Interviewer: The target is Mini-ribonuclease 3: MEKTELVTMSPLVLAYLGDTVYETYIREYLIRQNTQRKVNDLHKLAIKYVKAKAQATIIHEIEIELTEEESKIYKRGRNQKSNTSPKNADIIDYKHATGFEALVGYLYLNNEIERLQYIINKGIKIIERDM

The starting minibinder is: MYEKLKEIFIKKVKENAPYLVKNLNDEYFIEDAVYGLEDAYIYLDPTDEEVLRKLAESVADMMELSEEEFEEAFNAFIEVIEEFLAQ

A model of the two together, with the target as the first chain:
């Protein structure tokens, strides 16, 4: 996708795609690690990696490794105005998760697949350390 | 560049944007707007009004701006860029 289109795109649209891209990578990872598990068990495992709090934890720890460009995409996605009313802690996690998903969507649409894989692999290690 | 654009943006909103001025209390609104202006300068053509309109639309989507707030943001972006480039 052209740089002009990506830069002018709403970070919420990037996060819309990034949610699916991230979960796709997680599901593949879990299938490869657990070739004999049934689909319901794989689904329960995936939630631990894809839930808003997990995504918020990942992005908080990897923020120092982001380029200036990546950091701006993440922060713009995090800055979104929430019109949902979960508990305050859930709102904070949700905003950071949206920023992480915007970054994922950005890297995917900009064809930075090696960088995307690196970031997701690092996120997996972070989540598994806390398990 | 960020701090200079932020200074000009806040000034233009206070001077000319009565619907938008209340949004200056939201640091996320300011940050989102200034990042957009910065990106217009770095990656795009900041003198192209259609670029600035698209960036204002992006901010409006993120911040749930009303139609009046969006129009003021777009005009403010034009004014900010004009002042920034004049320096």
């Amino acid at each position: 996708m052209e740089k002009t289109e990506l830069v002018t795109m709403s970070p919420l649209v990037l996060a819309y795609l990034g949610d699916t891209v991230y979960e796709t990578y997680i599901r593949e990872y879990l299938i490869r690690q657990n070739t004999q598990r049934k689909v319901n068990d794989l689904h329960k495992l995936a939630i631990k990696y894809v839930k808003a709090k997990a995504q918020a934890t990942i992005i908080h720890e990897i923020e120092i490794e982001l380029t200036e460009e990546e950091s701006k995409i993440y922060k713009r996605g995090r800055n979104q105005k929430s019109n949902t009313s979960p508990k305050n802690a859930d709102i904070i996690d949700y905003k950071h998760a949206t920023g992480f998903e915007a970054l994922v969507g950005y890297l995917y649409l900009n064809n930075e697949i090696e960088r995307l894989q690196y970031i997701i692999n690092k996120g997996i290690k972070i989540i598994e350390r806390d398990m | 560049m960020y701090e200079k654009l932020k200074e000009i943006f806040i000034k233009k909103v206070k001077e000319n944007a009565p619907y938008l001025v209340k949004n200056l209390n939201d640091e996320y609104f300011i940050e989102d707007a200034v990042y957009g202006l910065e990106d217009a300068y770095i990656y795009l053509d900041p003198t192209d009004e259609e670029v600035l309109r698209k960036l204002a639309e992006s901010v409006a989507d993120m911040m749930e701006l009303s139609e009046e707030e969006f129009e003021e943001a777009f005009n403010a972006f034009i004014e900010v860029i004009e002042e920034f480039l004049a320096q």

Designer: All structures and binding effects here are computed predictions, with no experimental measurements behind them.

Interviewer: What does E31->M + V59->N do to the binder?

Designer: Predicted binding is sharply reduced, so the starting design stays. Methionine cannot keep E31's salt bridge to target R78 or replace its hydrogen bond to N79. Binder V59 only grazes target R76 beforehand. The candidate cannot be placed reliably, so its new contacts are unknown.

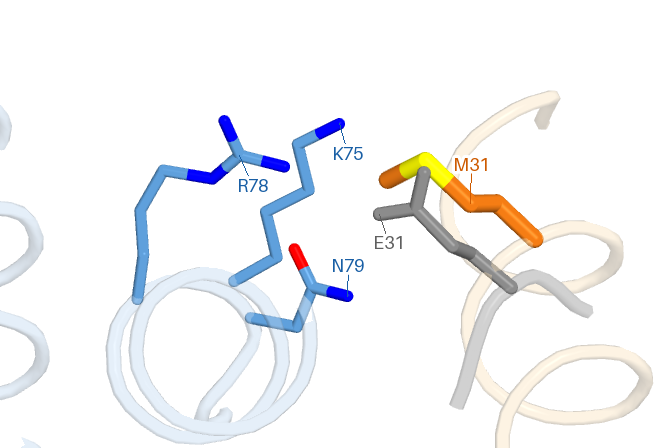
E31->M overlaid on the earlier pose, with the old side chain gray, the new one orange, and target K75, R78 and N79 blue. Dashes in these pictures mark polar contacts in a single prediction; some don't hold up in repeat predictions, and the text doesn't count them.

Interviewer: And Y28->D + M62->E?

Designer: It underperforms badly in silico, with no dependable binding arrangement. Originally, Y28 rests against target N79, and M62 against target P11, L12, G77 and Q80. A charge may suit that partly nonpolar patch poorly, though either substitution could be responsible.

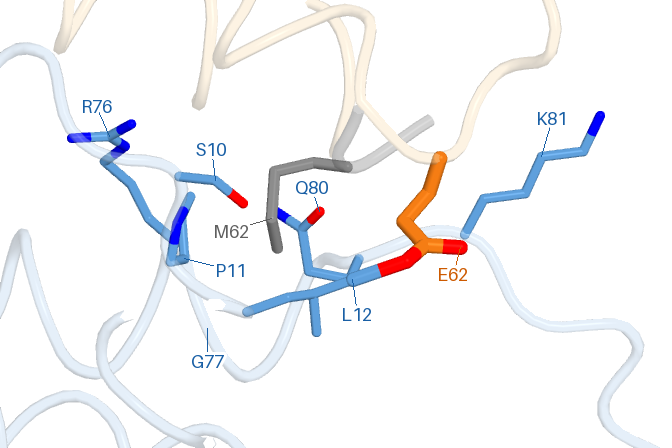
M62->E beside target P11, L12, G77 and Q80.

Interviewer: What about D39->L + M62->N?

Designer: Predicted binding is improved, and both substitutions carry forward. In helix 3, L39 packs against target K72, replacing aspartate's salt bridge there and its contact with target V7. In helix 4, N62 gives up packing on target L12 and G77, but keeps P11, Q80 and the backbone bond to K81, and adds a hydrogen bond to R76's backbone. Binder S58 also gains one to target M9's backbone. A short amide may suit these exposed backbone groups, but neither substitution is tested alone.

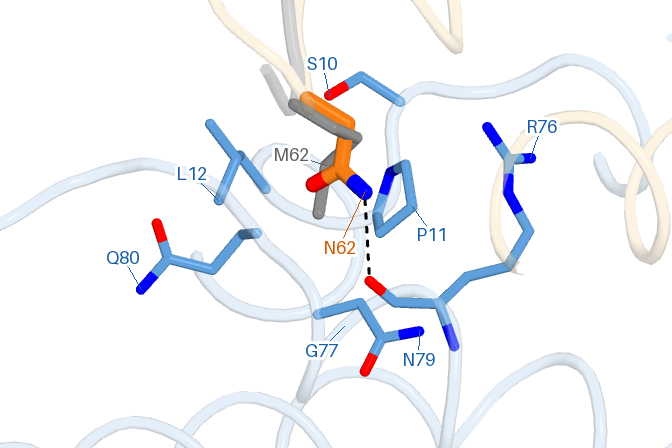
M62->N among target P11, L12, R76 and Q80.

Interviewer: Building on that, how does E31->Y + D32->Q fare?

Designer: It falls far below the best design so far in silico, and its placement is uncertain. These helix 3 acids pair with target R78 and R76, respectively, so neutral replacements probably forfeit useful charge attraction.

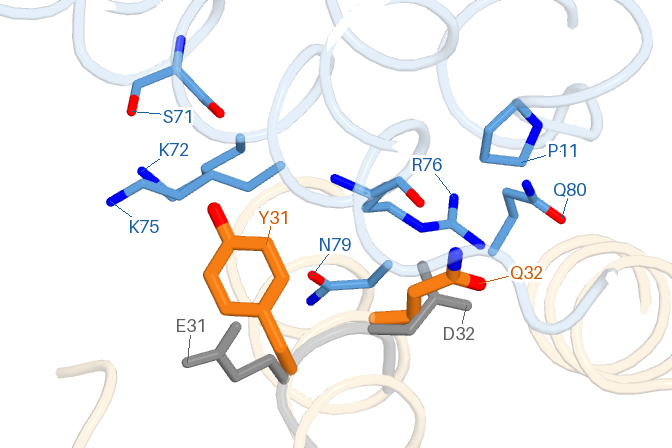
E31->Y + D32->Q overlaid on the earlier pose, near target K75, R76 and N79.

Interviewer: What happens with Y28->D + N62->E?

Designer: Predicted binding drops steeply. D28 keeps contact with target N79 and gains a salt bridge to K95. E62, however, touches target L12 in place of asparagine's packing and its bonds to the R76 and K81 backbones. Those losses may outweigh the new charge pair.

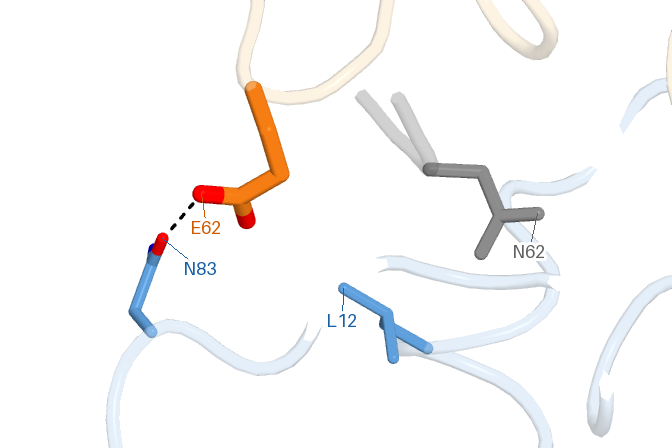
N62->E near target L12 and N83, with the old binder overlaid on the new pose.

Interviewer: And D61->V + E64->N?

Designer: This candidate greatly underperforms in silico. Valine cannot form D61's hydrogen bond to target S10 and hardly reaches that residue. In the adjoining binder loop, the shorter N64 loses most of E64's contact with target K81. Either loss could matter.

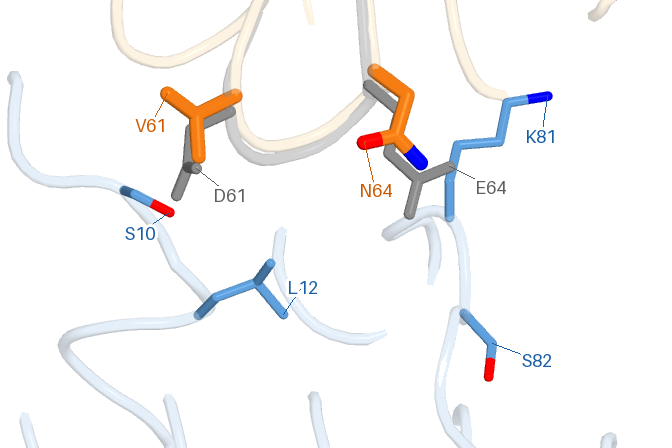
D61->V + E64->N beside target S10, L12 and K81.

Interviewer: How about D61->E + E71->K?

Designer: Predicted binding is much reduced. E61 still hydrogen-bonds to target S10, and binder position 71, in helix 5, makes no lasting contact either way. Binder D26 loses its salt bridge to target K81, but contacts at the substituted positions do not explain the drop.

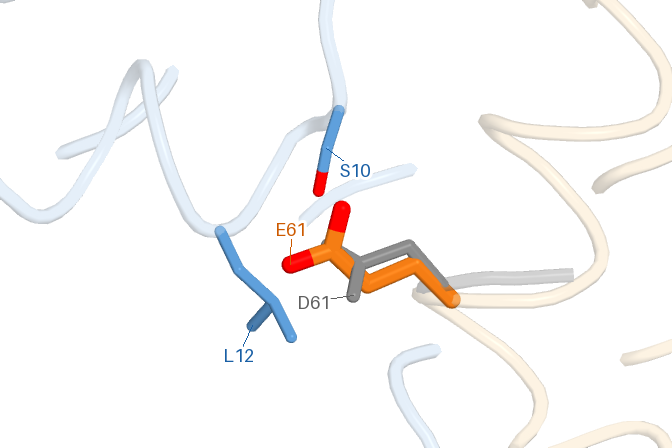
D61->E next to target S10 and L12.

Interviewer: What comes of E27->P + D61->A?

Designer: A large reduction in predicted binding. Alanine removes the hydrogen bond to target S10. Binder position 27 has no stable contact before or after, although proline might disturb helix 3. The two effects cannot be separated.

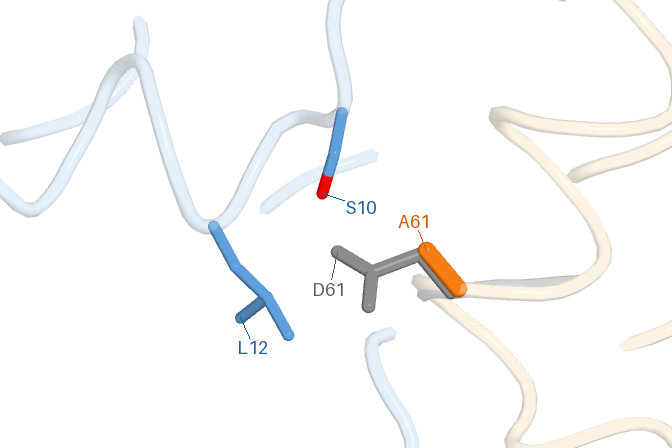
D61->A next to target S10 and L12.

Interviewer: And L39->Y + E64->W?

Designer: It underperforms heavily in silico and yields no trustworthy pose. L39 lies against target K72, and E64 against target K81. Bulky aromatic rings may be hard to accommodate at one or both sites.

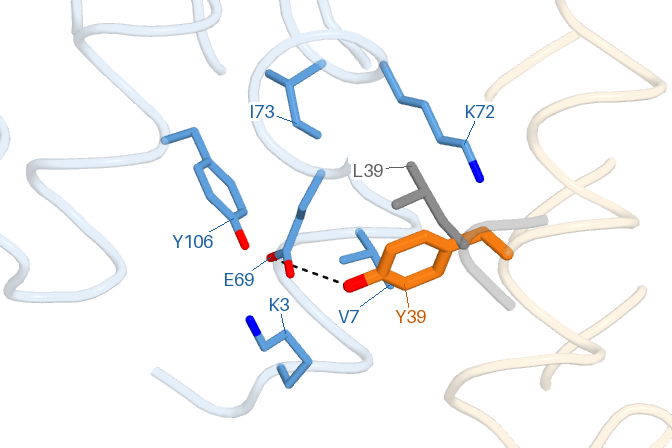
L39->Y amid target V7, E69, K72 and I73.

Interviewer: What does E31->Q + N62->Q give?

Designer: Strongly reduced predicted binding. Q31 hydrogen-bonds to target R78 and N79 but lacks the salt bridge. The longer Q62 contacts target L12 and K81, losing P11, Q80 and the bond to R76's backbone. Charge at 31 and reach at 62 may both count.

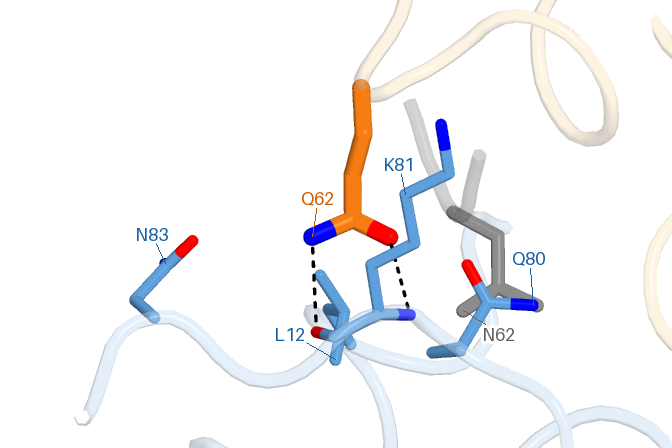
N62->Q near target L12, Q80 and K81, with the old binder overlaid on the new pose.

Interviewer: How does S58->A + N62->M compare?

Designer: It trails the best design so far by a wide margin in silico. Methionine recovers its original packing but loses the bond to target R76's backbone. A58 touches target S10, without serine's hydrogen bonds to M9's backbone and R76. Added packing apparently cannot make up for these polar links.

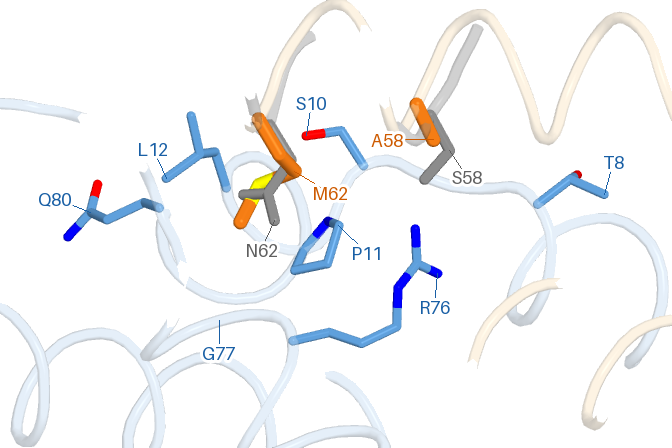
S58->A + N62->M among target S10, P11, L12 and R76.

Interviewer: And K54->E + S58->M?

Designer: Predicted binding falls sharply, leaving no credible pose. The first substitution reverses a charge beside target T8. The second puts a long nonpolar chain where a small hydroxyl bonds to target M9 and R76, possibly crowding the site.

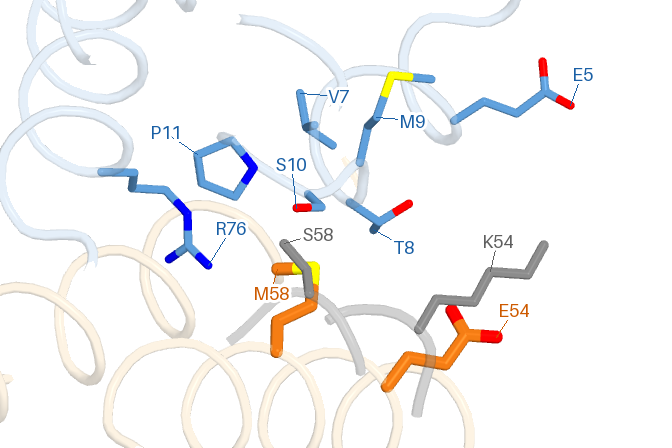
K54->E + S58->M near target T8, M9 and R76.

Interviewer: What about E38->L + L44->M?

Designer: It underperforms severely in silico, with its position on the target unresolved. Leucine cannot preserve E38's salt bridge to target K72, a plausible cost. Methionine may also fit differently where the binder's loop residue L44 meets target T4 and V7.

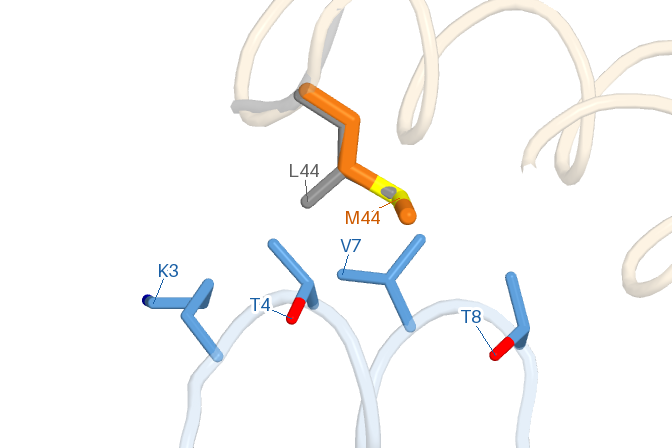
L44->M beside target T4, V7 and T8.

Interviewer: And D32->I + Y43->M?

Designer: Predicted binding is greatly reduced, and no reliable complex emerges. The candidate removes both the acid paired with target R76 and the tyrosine that lies against target K3, V7 and E69 and hydrogen-bonds to E69. Losing either polar group could contribute.

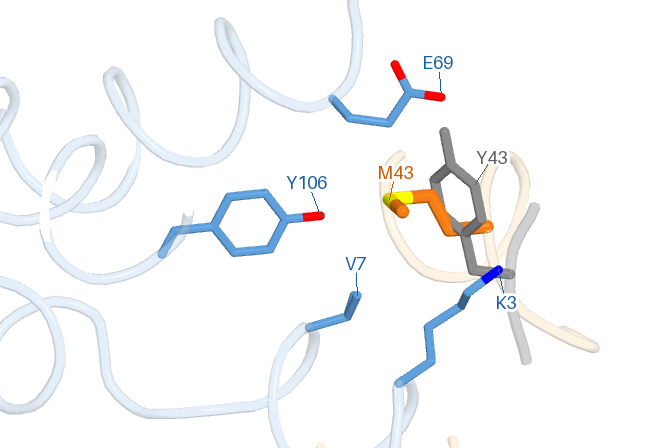
Y43->M near target K3, V7 and E69.

Interviewer: How does Y43->N + N62->I do?

Designer: Predicted binding is reduced, though less drastically. N43 retains contact with target K3 and V7 and the hydrogen bond to E69. I62 keeps its position's contacts with target P11, Q80 and K81, but cannot bond to R76's backbone. That may account for the decline, along with the lost links from binder S58 to target M9 and binder D26 to target K81.

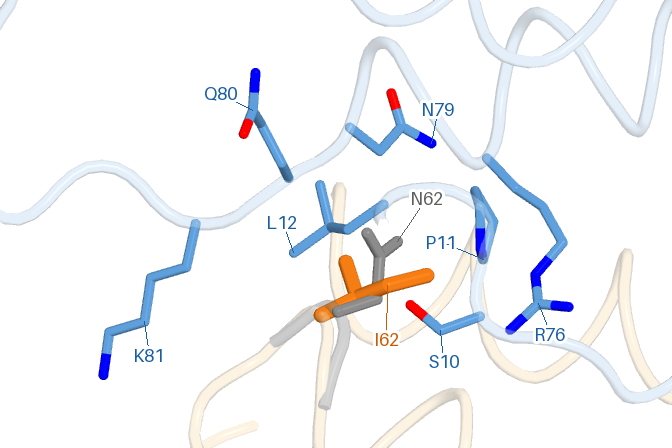
N62->I among target P11, R76, Q80 and K81.

Interviewer: What about Y28->F + S58->M?

Designer: It fares far worse in silico and cannot be docked with confidence. Phenylalanine removes only the hydroxyl from the ring beside target N79, while methionine sacrifices serine's hydrogen bonding. Every candidate replacing S58 does poorly, suggesting that serine matters, although each carries another substitution.

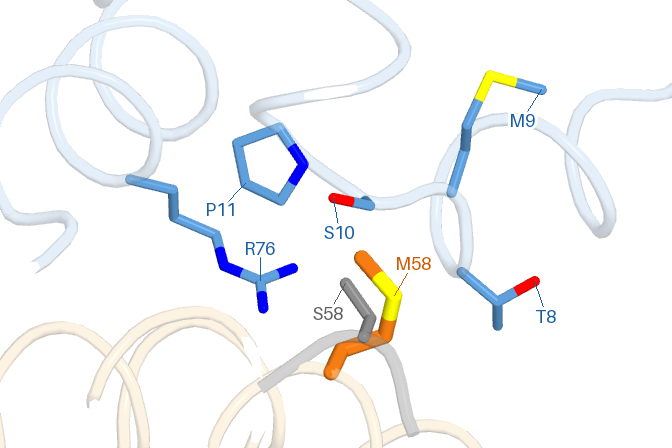
S58->M near target M9, S10 and R76.

Interviewer: And Y35->F + L44->F?

Designer: Predicted binding is essentially unchanged, so neither is kept. F35 lies along target K72, K75 and R76 just as tyrosine does, suggesting that the hydroxyl is dispensable. F44 keeps target T4 and V7 and reaches T8, with no evident net benefit.

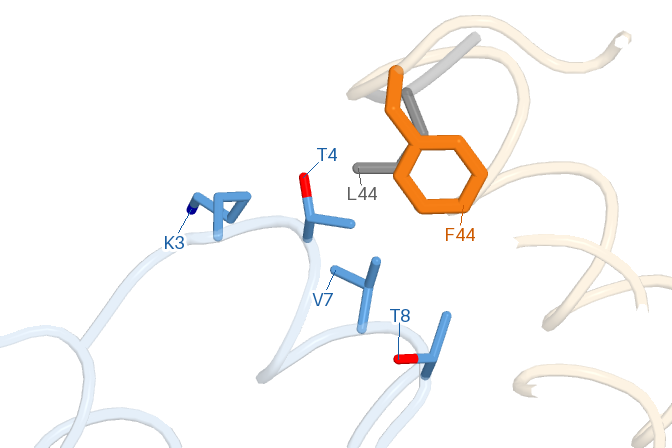
L44->F beside target T4, V7 and T8.

Interviewer: What does A40->V + I42->E do?

Designer: It outperforms the best design so far in silico, and both are kept. I42 has no persistent target contact, whereas E42 forms a salt bridge with target K72, despite the like charge of target E68 nearby. Position 40 merely shifts from grazing target V7 to grazing T8. The salt bridge is the likelier explanation, but valine may contribute.

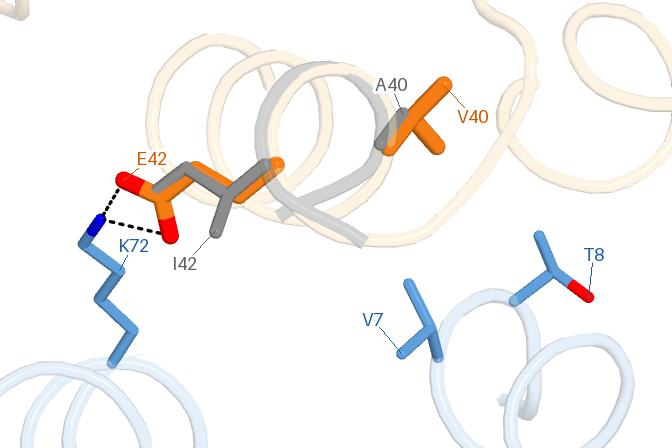
A40->V + I42->E near target V7, T8 and K72.

Interviewer: Which design is best overall?

Designer: The one carrying D39->L + A40->V + I42->E + M62->N, which far outperforms the start in silico and has a confidently predicted interface: MYEKLKEIFIKKVKENAPYLVKNLNDEYFIEDAVYGLELVYEYLDPTDEEVLRKLAESVADNMELSEEEFEEAFNAFIEVIEEFLAQ

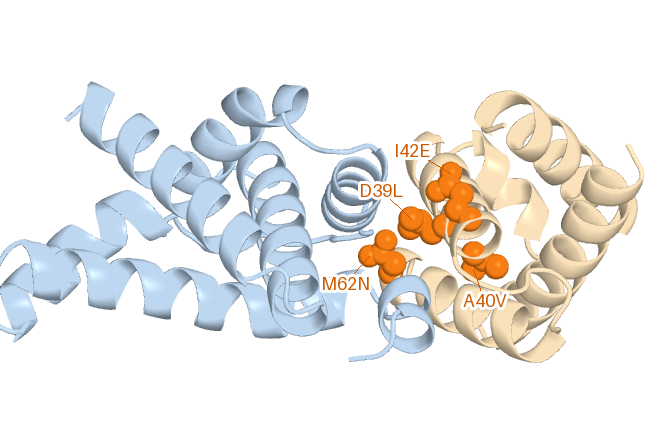
The final complex, with the target pale blue, the binder pale orange and side chains that differ from the start as orange spheres.

Interviewer: What does this target want from a binder?

Designer: The predictions favor acids along binder helix 3 facing the target's basic residues: E31 for R78, D32 for R76, and E38 and E42 for K72. They also favor packing around those pairs, with an aromatic ring at binder position 35 and leucine at 39. Binder Y43 meets target K3 and E69, while leucine or phenylalanine at 44 covers target T4 and V7.

On helix 4, they favor short polar side chains: S58 for target M9 and R76, D61 for target S10, and N62 for target R76's backbone. They argue against neutralizing binder positions 31, 32 or 38, replacing S58 or D61, or putting a longer, charged or nonpolar residue at 62. Because the substitutions come in pairs, each preference remains an inference.